# A minibinder against a Pricia response regulator receiver domain

The binder covered a mostly helical surface of a response regulator receiver domain-containing protein from Pricia. One target helix presented aliphatic side chains and tyrosines, flanked by charged residues, and neighbouring loops added a phenylalanine and a proline.

Target sequence: MRKKVFETPLVIWIIDDDLVSLYATRYRIKQSGSNAKVFDFDTAEIALQAYYKNKQDGQELPHIIFLDLIMPGMSGWQFLEQLAKISEARKKTQVYVLSAFSNSKDRMQAKEHTAIIGHYDKPLSRIDMDRTLLTVNP

Starting binder sequence: MRKYSFDELLKIERRLRESPEELEREYRENGPEITKEELEEELREIREIFRAVLEEIERRRRQ

Predicted complex (target, then binder):
């Protein structure tokens, strides 16, 4: 099956404070062959600030955010609440939650949240990454 | 693309080396909510990432 080719590079943000999670997610994105531009944010606050700044400056906004729900300071839930206030995010950005395998409670809550396009276990699997890539473009 | 320092790779390696035992413990404590098939799939994913980290560490040591 032919993979989708974008005219401009796909932009992916990873919002997660955990080094292992960041490495694993980047590994899977690299393995996908998408040639995406990948940006890491280890706090939700900095990611949100970057989103507003990029919007204001006319810079690239992410097509995909892989979001951890549990982080120091602003949680992933709080990030989603703030992001939902941005009309461009609702139109351009798809959010996928990555949660620890052992955290079944957060998995159940994420499935009920309408702003989340998908919910995956860490580490990001090959199948889930492929599914994400098939979904990301209208 | 992010480049990881050697120290970061060693931290990642240590965490991934410990992850299978941690997941197996969680399965024992939460078995009804986690199937054995789900556990085995997750362990395979972790081992793949672990091998990738080990290969990069070895590559850096040979430089």

All structures and effects described here came from computational assessment of the interface, not from experiment. Each design made one substitution in the baseline, the best binder up to that point, beginning with the two-helix starting sequence.

## The helix 2 glutamates

E48P, in the binder's second helix, was predicted to be strongly deleterious. The glutamate had packed against target Y27, hydrogen-bonded to Y27 and Q31, and formed salt bridges with R28 and R126. With proline, the binder could not be placed reliably. Proline lacks a backbone amide hydrogen, so it probably disrupted the helix as well as removing these contacts.

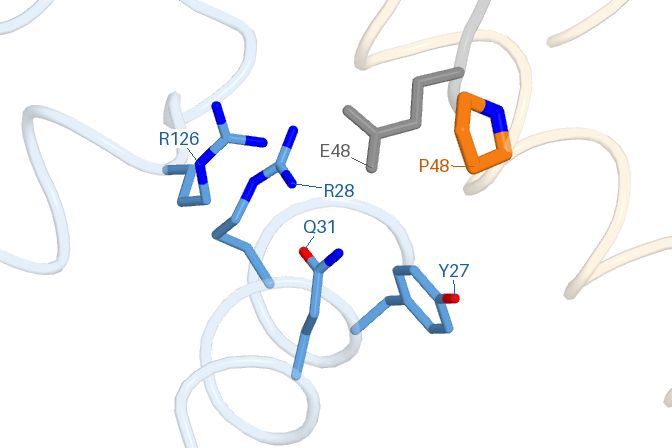
Binder E48P with target Y27, R28, Q31 and R126, showing the old side chain in gray, the new one in orange and target residues in blue. In every panel, a dashed line is a polar contact in that particular model; the description keeps to bonds found in a majority of the models.

E45W, a turn earlier, came out far behind in the prediction. The glutamate had paired with target R28 and rested against P123 and S125, whereas tryptophan lay against Y27 and R28. The large ring's new packing apparently did not make up for the lost charge pair and loop contacts.

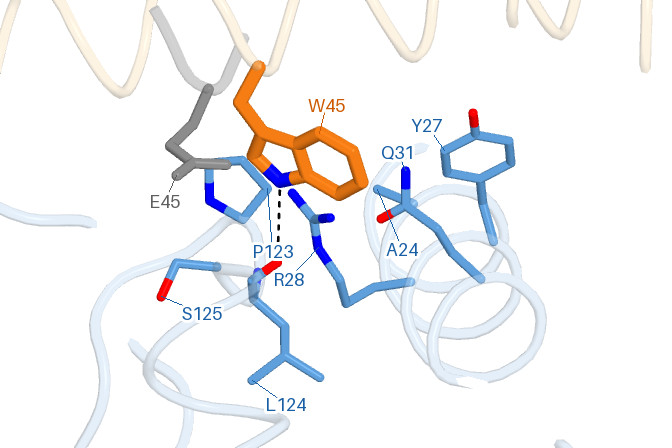
Binder E45W among target Y27, R28, P123 and S125.

## The N-terminal loop and helix 1

Y4N, in the binder's N-terminal loop, gave a much poorer predicted binder. The tyrosine had covered target L19 and Y23, and the asparagine design had no dependable docking arrangement. A short polar amide was probably unable to bury this hydrophobic patch.

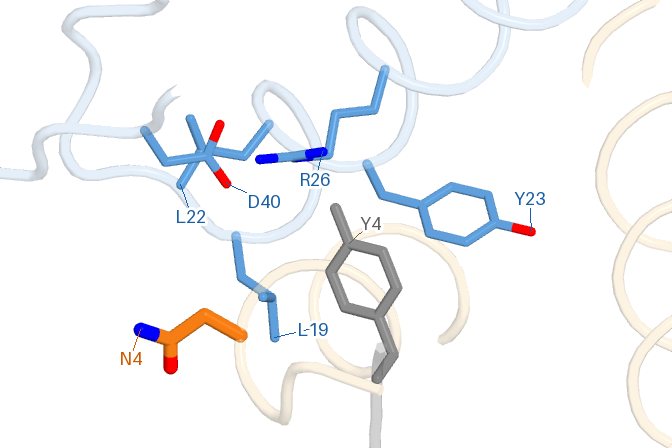
Binder Y4N superimposed on the earlier pose, near target L19, Y23 and R26.

For L9Y, in helix 1, the predicted effect was strongly negative. Leucine had sat against target Y23, and with tyrosine the binder's position became uncertain. The longer, rigid side chain may not have fitted the space beside the target's ring.

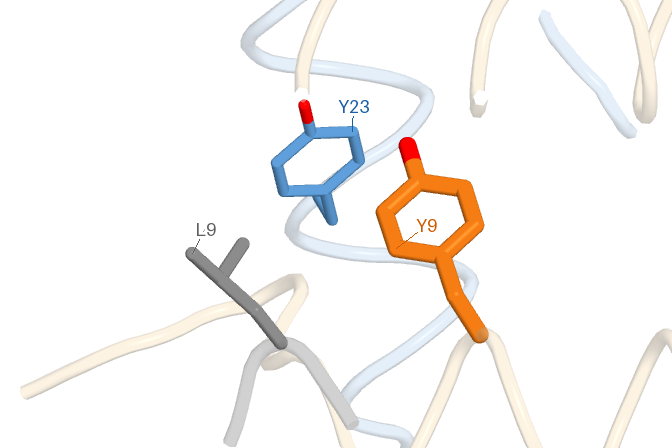
Binder L9Y overlaid on the earlier pose, beside target Y23.

R15M, further along helix 1, was expected to reduce affinity sharply. Arginine had formed a salt bridge with target D18 and leaned on V20. The binder now adopted a different pose, with methionine against target A24, Y27, R28 and P123. This suggested that the charge pair had helped hold helix 1 in register.

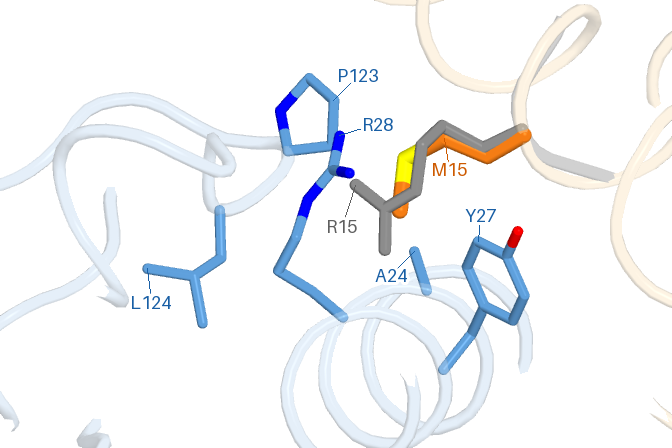
Binder R15M with target A24, Y27, R28 and P123, the old binder superimposed on the new pose.

M1D, at the binder's N-terminus, came out ahead in the prediction and became the baseline. Methionine had only grazed target R26, and aspartate made similarly slight contact with K30. A negative charge may have suited this basic edge of the target, although such marginal contacts did not establish the cause.

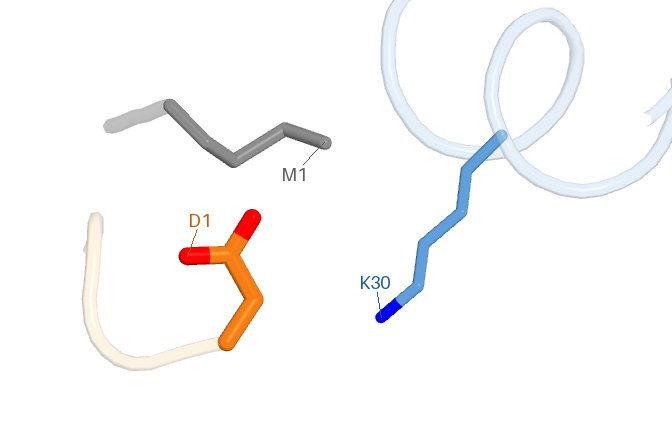
Binder M1D near target K30, the old binder superimposed on the new pose.

## The loops and the charged contacts

G31P, in the loop between the binder's helices, was predicted to be neutral and was not kept. Neither residue made a lasting contact with the target, and the loop seemed to tolerate the stiffer backbone.

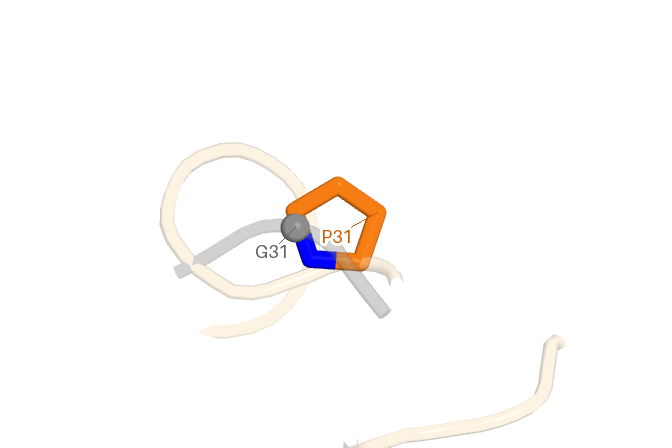
Binder G31P, with no target residue close enough to be drawn.

The Y4Q design fell far behind the baseline in the prediction. In that baseline, tyrosine lay against target L19, Y23 and R26, while glutamine left the complex without a well-defined arrangement. It was longer than asparagine but fared similarly, pointing to a need for a broad nonpolar surface here.

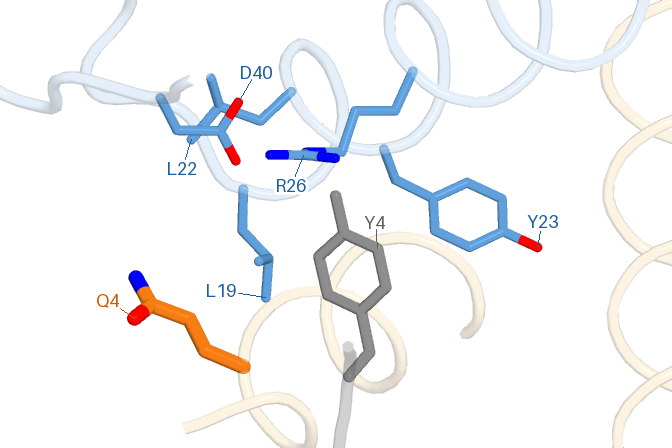
Binder Y4Q laid over the earlier pose, with target L19, Y23 and R26.

The charge reversal R15E was predicted to be deleterious. Contact with target V20 survived, but the salt bridge to D18 gave way to two neighbouring negative charges. A new hydrogen bond from binder E26 to target S102 apparently did not offset the lost attraction and likely repulsion.

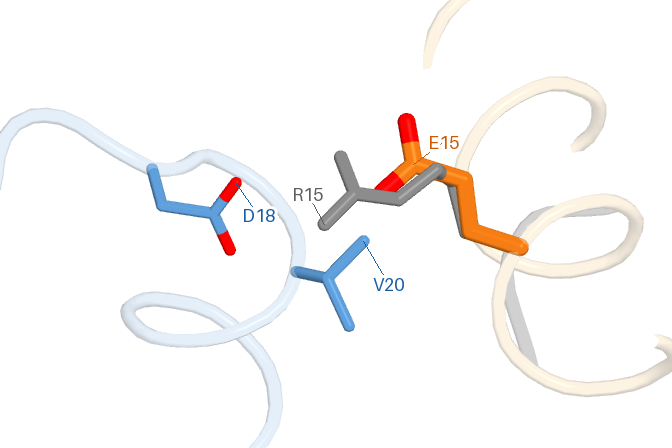
Binder R15E next to target D18 and V20.

E48Y was expected to reduce affinity greatly. In place of the glutamate's network with target Y27, R28, Q31 and R126, no trustworthy binding mode emerged. A bulky ring may have been hard to accommodate among those side chains.

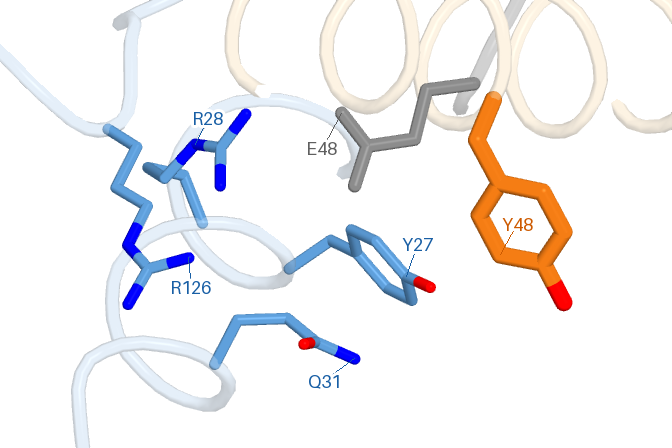
Binder E48Y with target Y27, R28, Q31 and R126.

K3E, in the N-terminal loop, came out level in the prediction, and the baseline stayed the same. Lysine had bridged to target D40 while lying against the like-charged R26. Glutamate made no persistent contact, but binder R2 took over both partners, as in the starting design. That exchange probably cushioned the substitution.

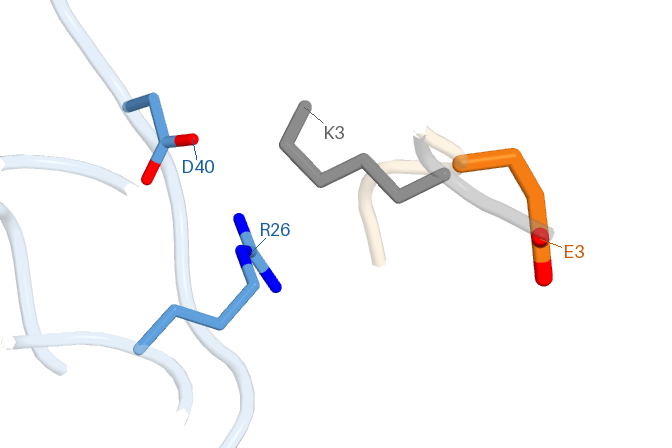
Binder K3E with target R26 and D40.

The predicted effect of E48T was negligible, and it was not carried forward. Threonine merely brushed target Y27, giving up the glutamate's hydrogen bonds and its salt bridges to R28 and R126. That network therefore seemed dispensable, which made backbone strain and bulk the likelier explanations for the proline and tyrosine results.

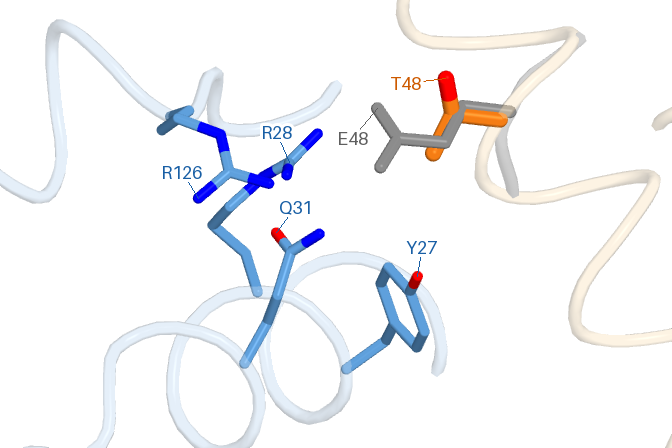
Binder E48T beside target Y27, R28, Q31 and R126.

## The rim and the nonpolar contacts

E38V, early in helix 2, was expected to leave affinity about unchanged and was not retained. Glutamate had rested on target F101, whereas valine only skimmed D121. This peripheral packing appeared to contribute little.

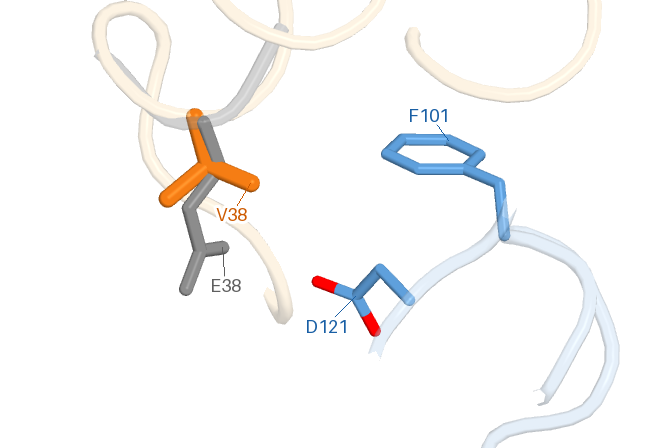
Binder E38V near target F101 and D121.

E33D, in the connecting loop, gave an equivalent predicted binder and did not replace the baseline. Glutamate had made glancing contact with target S104, and aspartate did so with S104 and R107. With the charge preserved at the rim, there was presumably little to gain or lose.

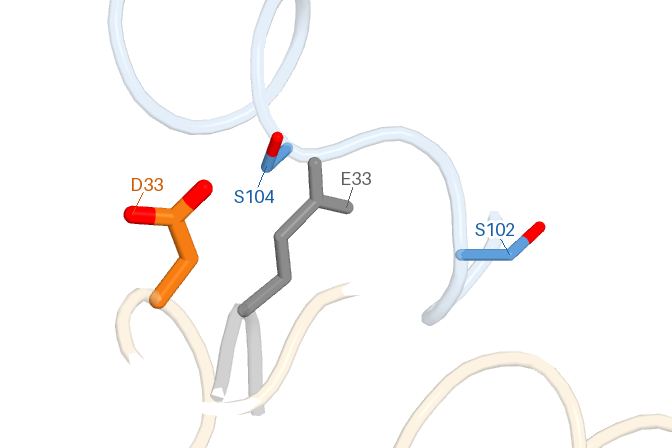
Binder E33D near target S102 and S104.

Y4F was predicted to be beneficial and joined M1D in the baseline. Phenylalanine kept the tyrosine's contacts with target L19, Y23 and R26, and binder K11 gained packing against target L19. Together with the two amide substitutions, this suggested that the ring mattered and the hydroxyl did not. Removing that polar group may have made the ring easier to bury.

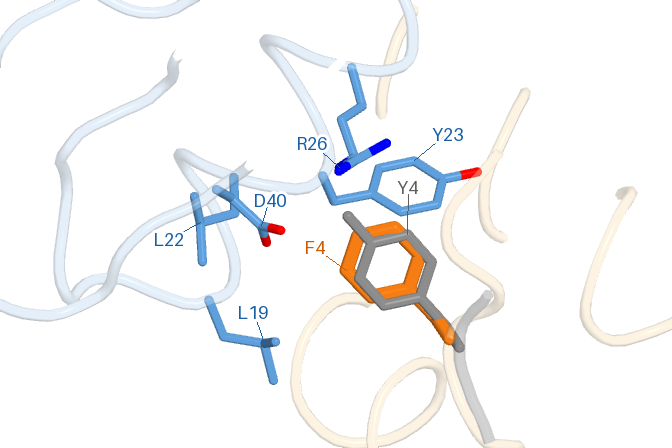
Binder Y4F against target L19, Y23 and R26.

I46M, in helix 2, was neutral in the prediction relative to the new baseline and was not kept. Both side chains lay on target P123, which seemed to accept either a branched or a flexible hydrophobic partner.

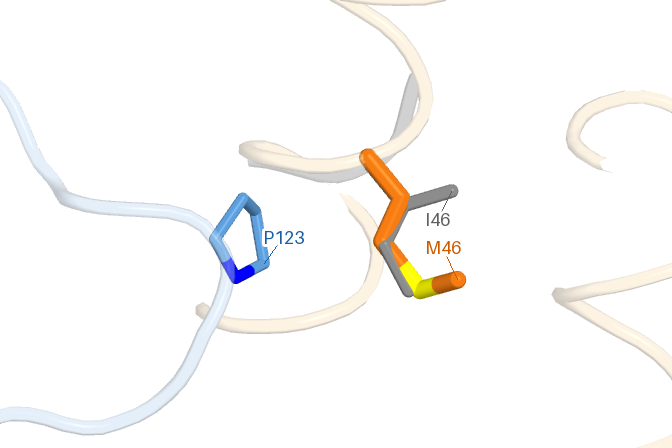
Binder I46M beside target P123.

With I49V, a turn further on, predicted affinity stayed about the same, and isoleucine remained. The smaller valine retained target Y23, A24 and P123 but no longer reached Y27. The surviving nonpolar contacts were apparently sufficient.

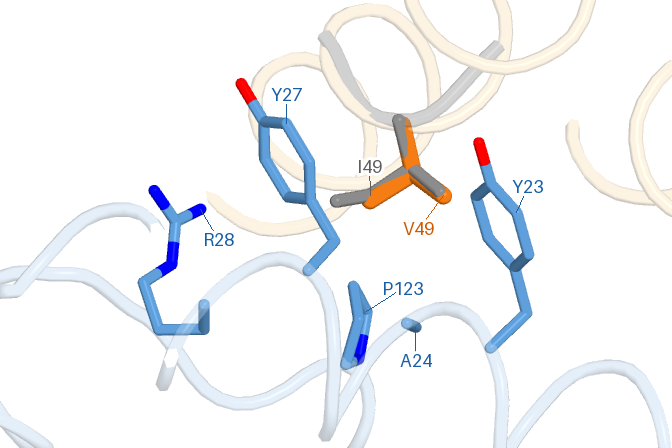
Binder I49V among target Y23, A24, Y27 and P123.

## The whole interface

The best design carried M1D and Y4F. It was a better predicted binder than the starting sequence, and its interface was modelled with confidence.

Final binder sequence: DRKFSFDELLKIERRLRESPEELEREYRENGPEITKEELEEELREIREIFRAVLEEIERRRRQ

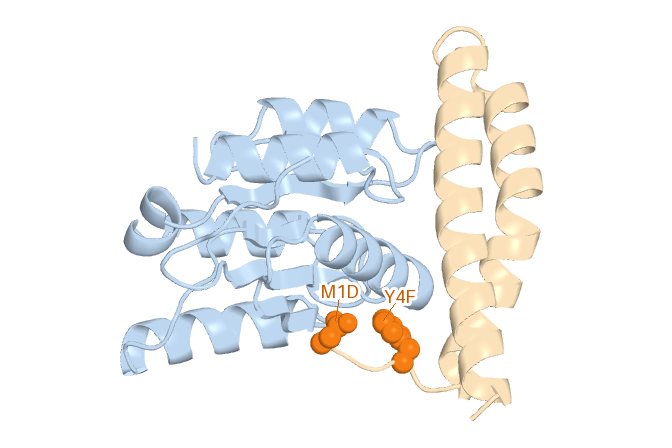
The final complex, with the target in pale blue, the binder in pale orange and the M1D and Y4F side chains as orange spheres.

The predictions favored nonpolar coverage of target L19, V20 and Y23. Binder position 4 did best with phenylalanine and position 9 with leucine rather than tyrosine, while the untested I12, L16 and V53 completed that surface. Binder positions 46 and 49 covered target P123 and tolerated modest changes between hydrophobic side chains. Binder L23 and I34, also untested, lay on target F101.

Around this core, the predictions favored complementary charges: binder R15 opposite target D18, binder E45 opposite target R28 and, less clearly explained, aspartate at binder position 1. A basic residue at binder position 2 or 3 paired with target D40, and binder position 48 accepted glutamate or threonine. The substitutions to avoid, as predicted, were polar amides at position 4, loss of the positive charge at 15, large aromatic rings at 9, 45 or 48, and proline within the helix at 48.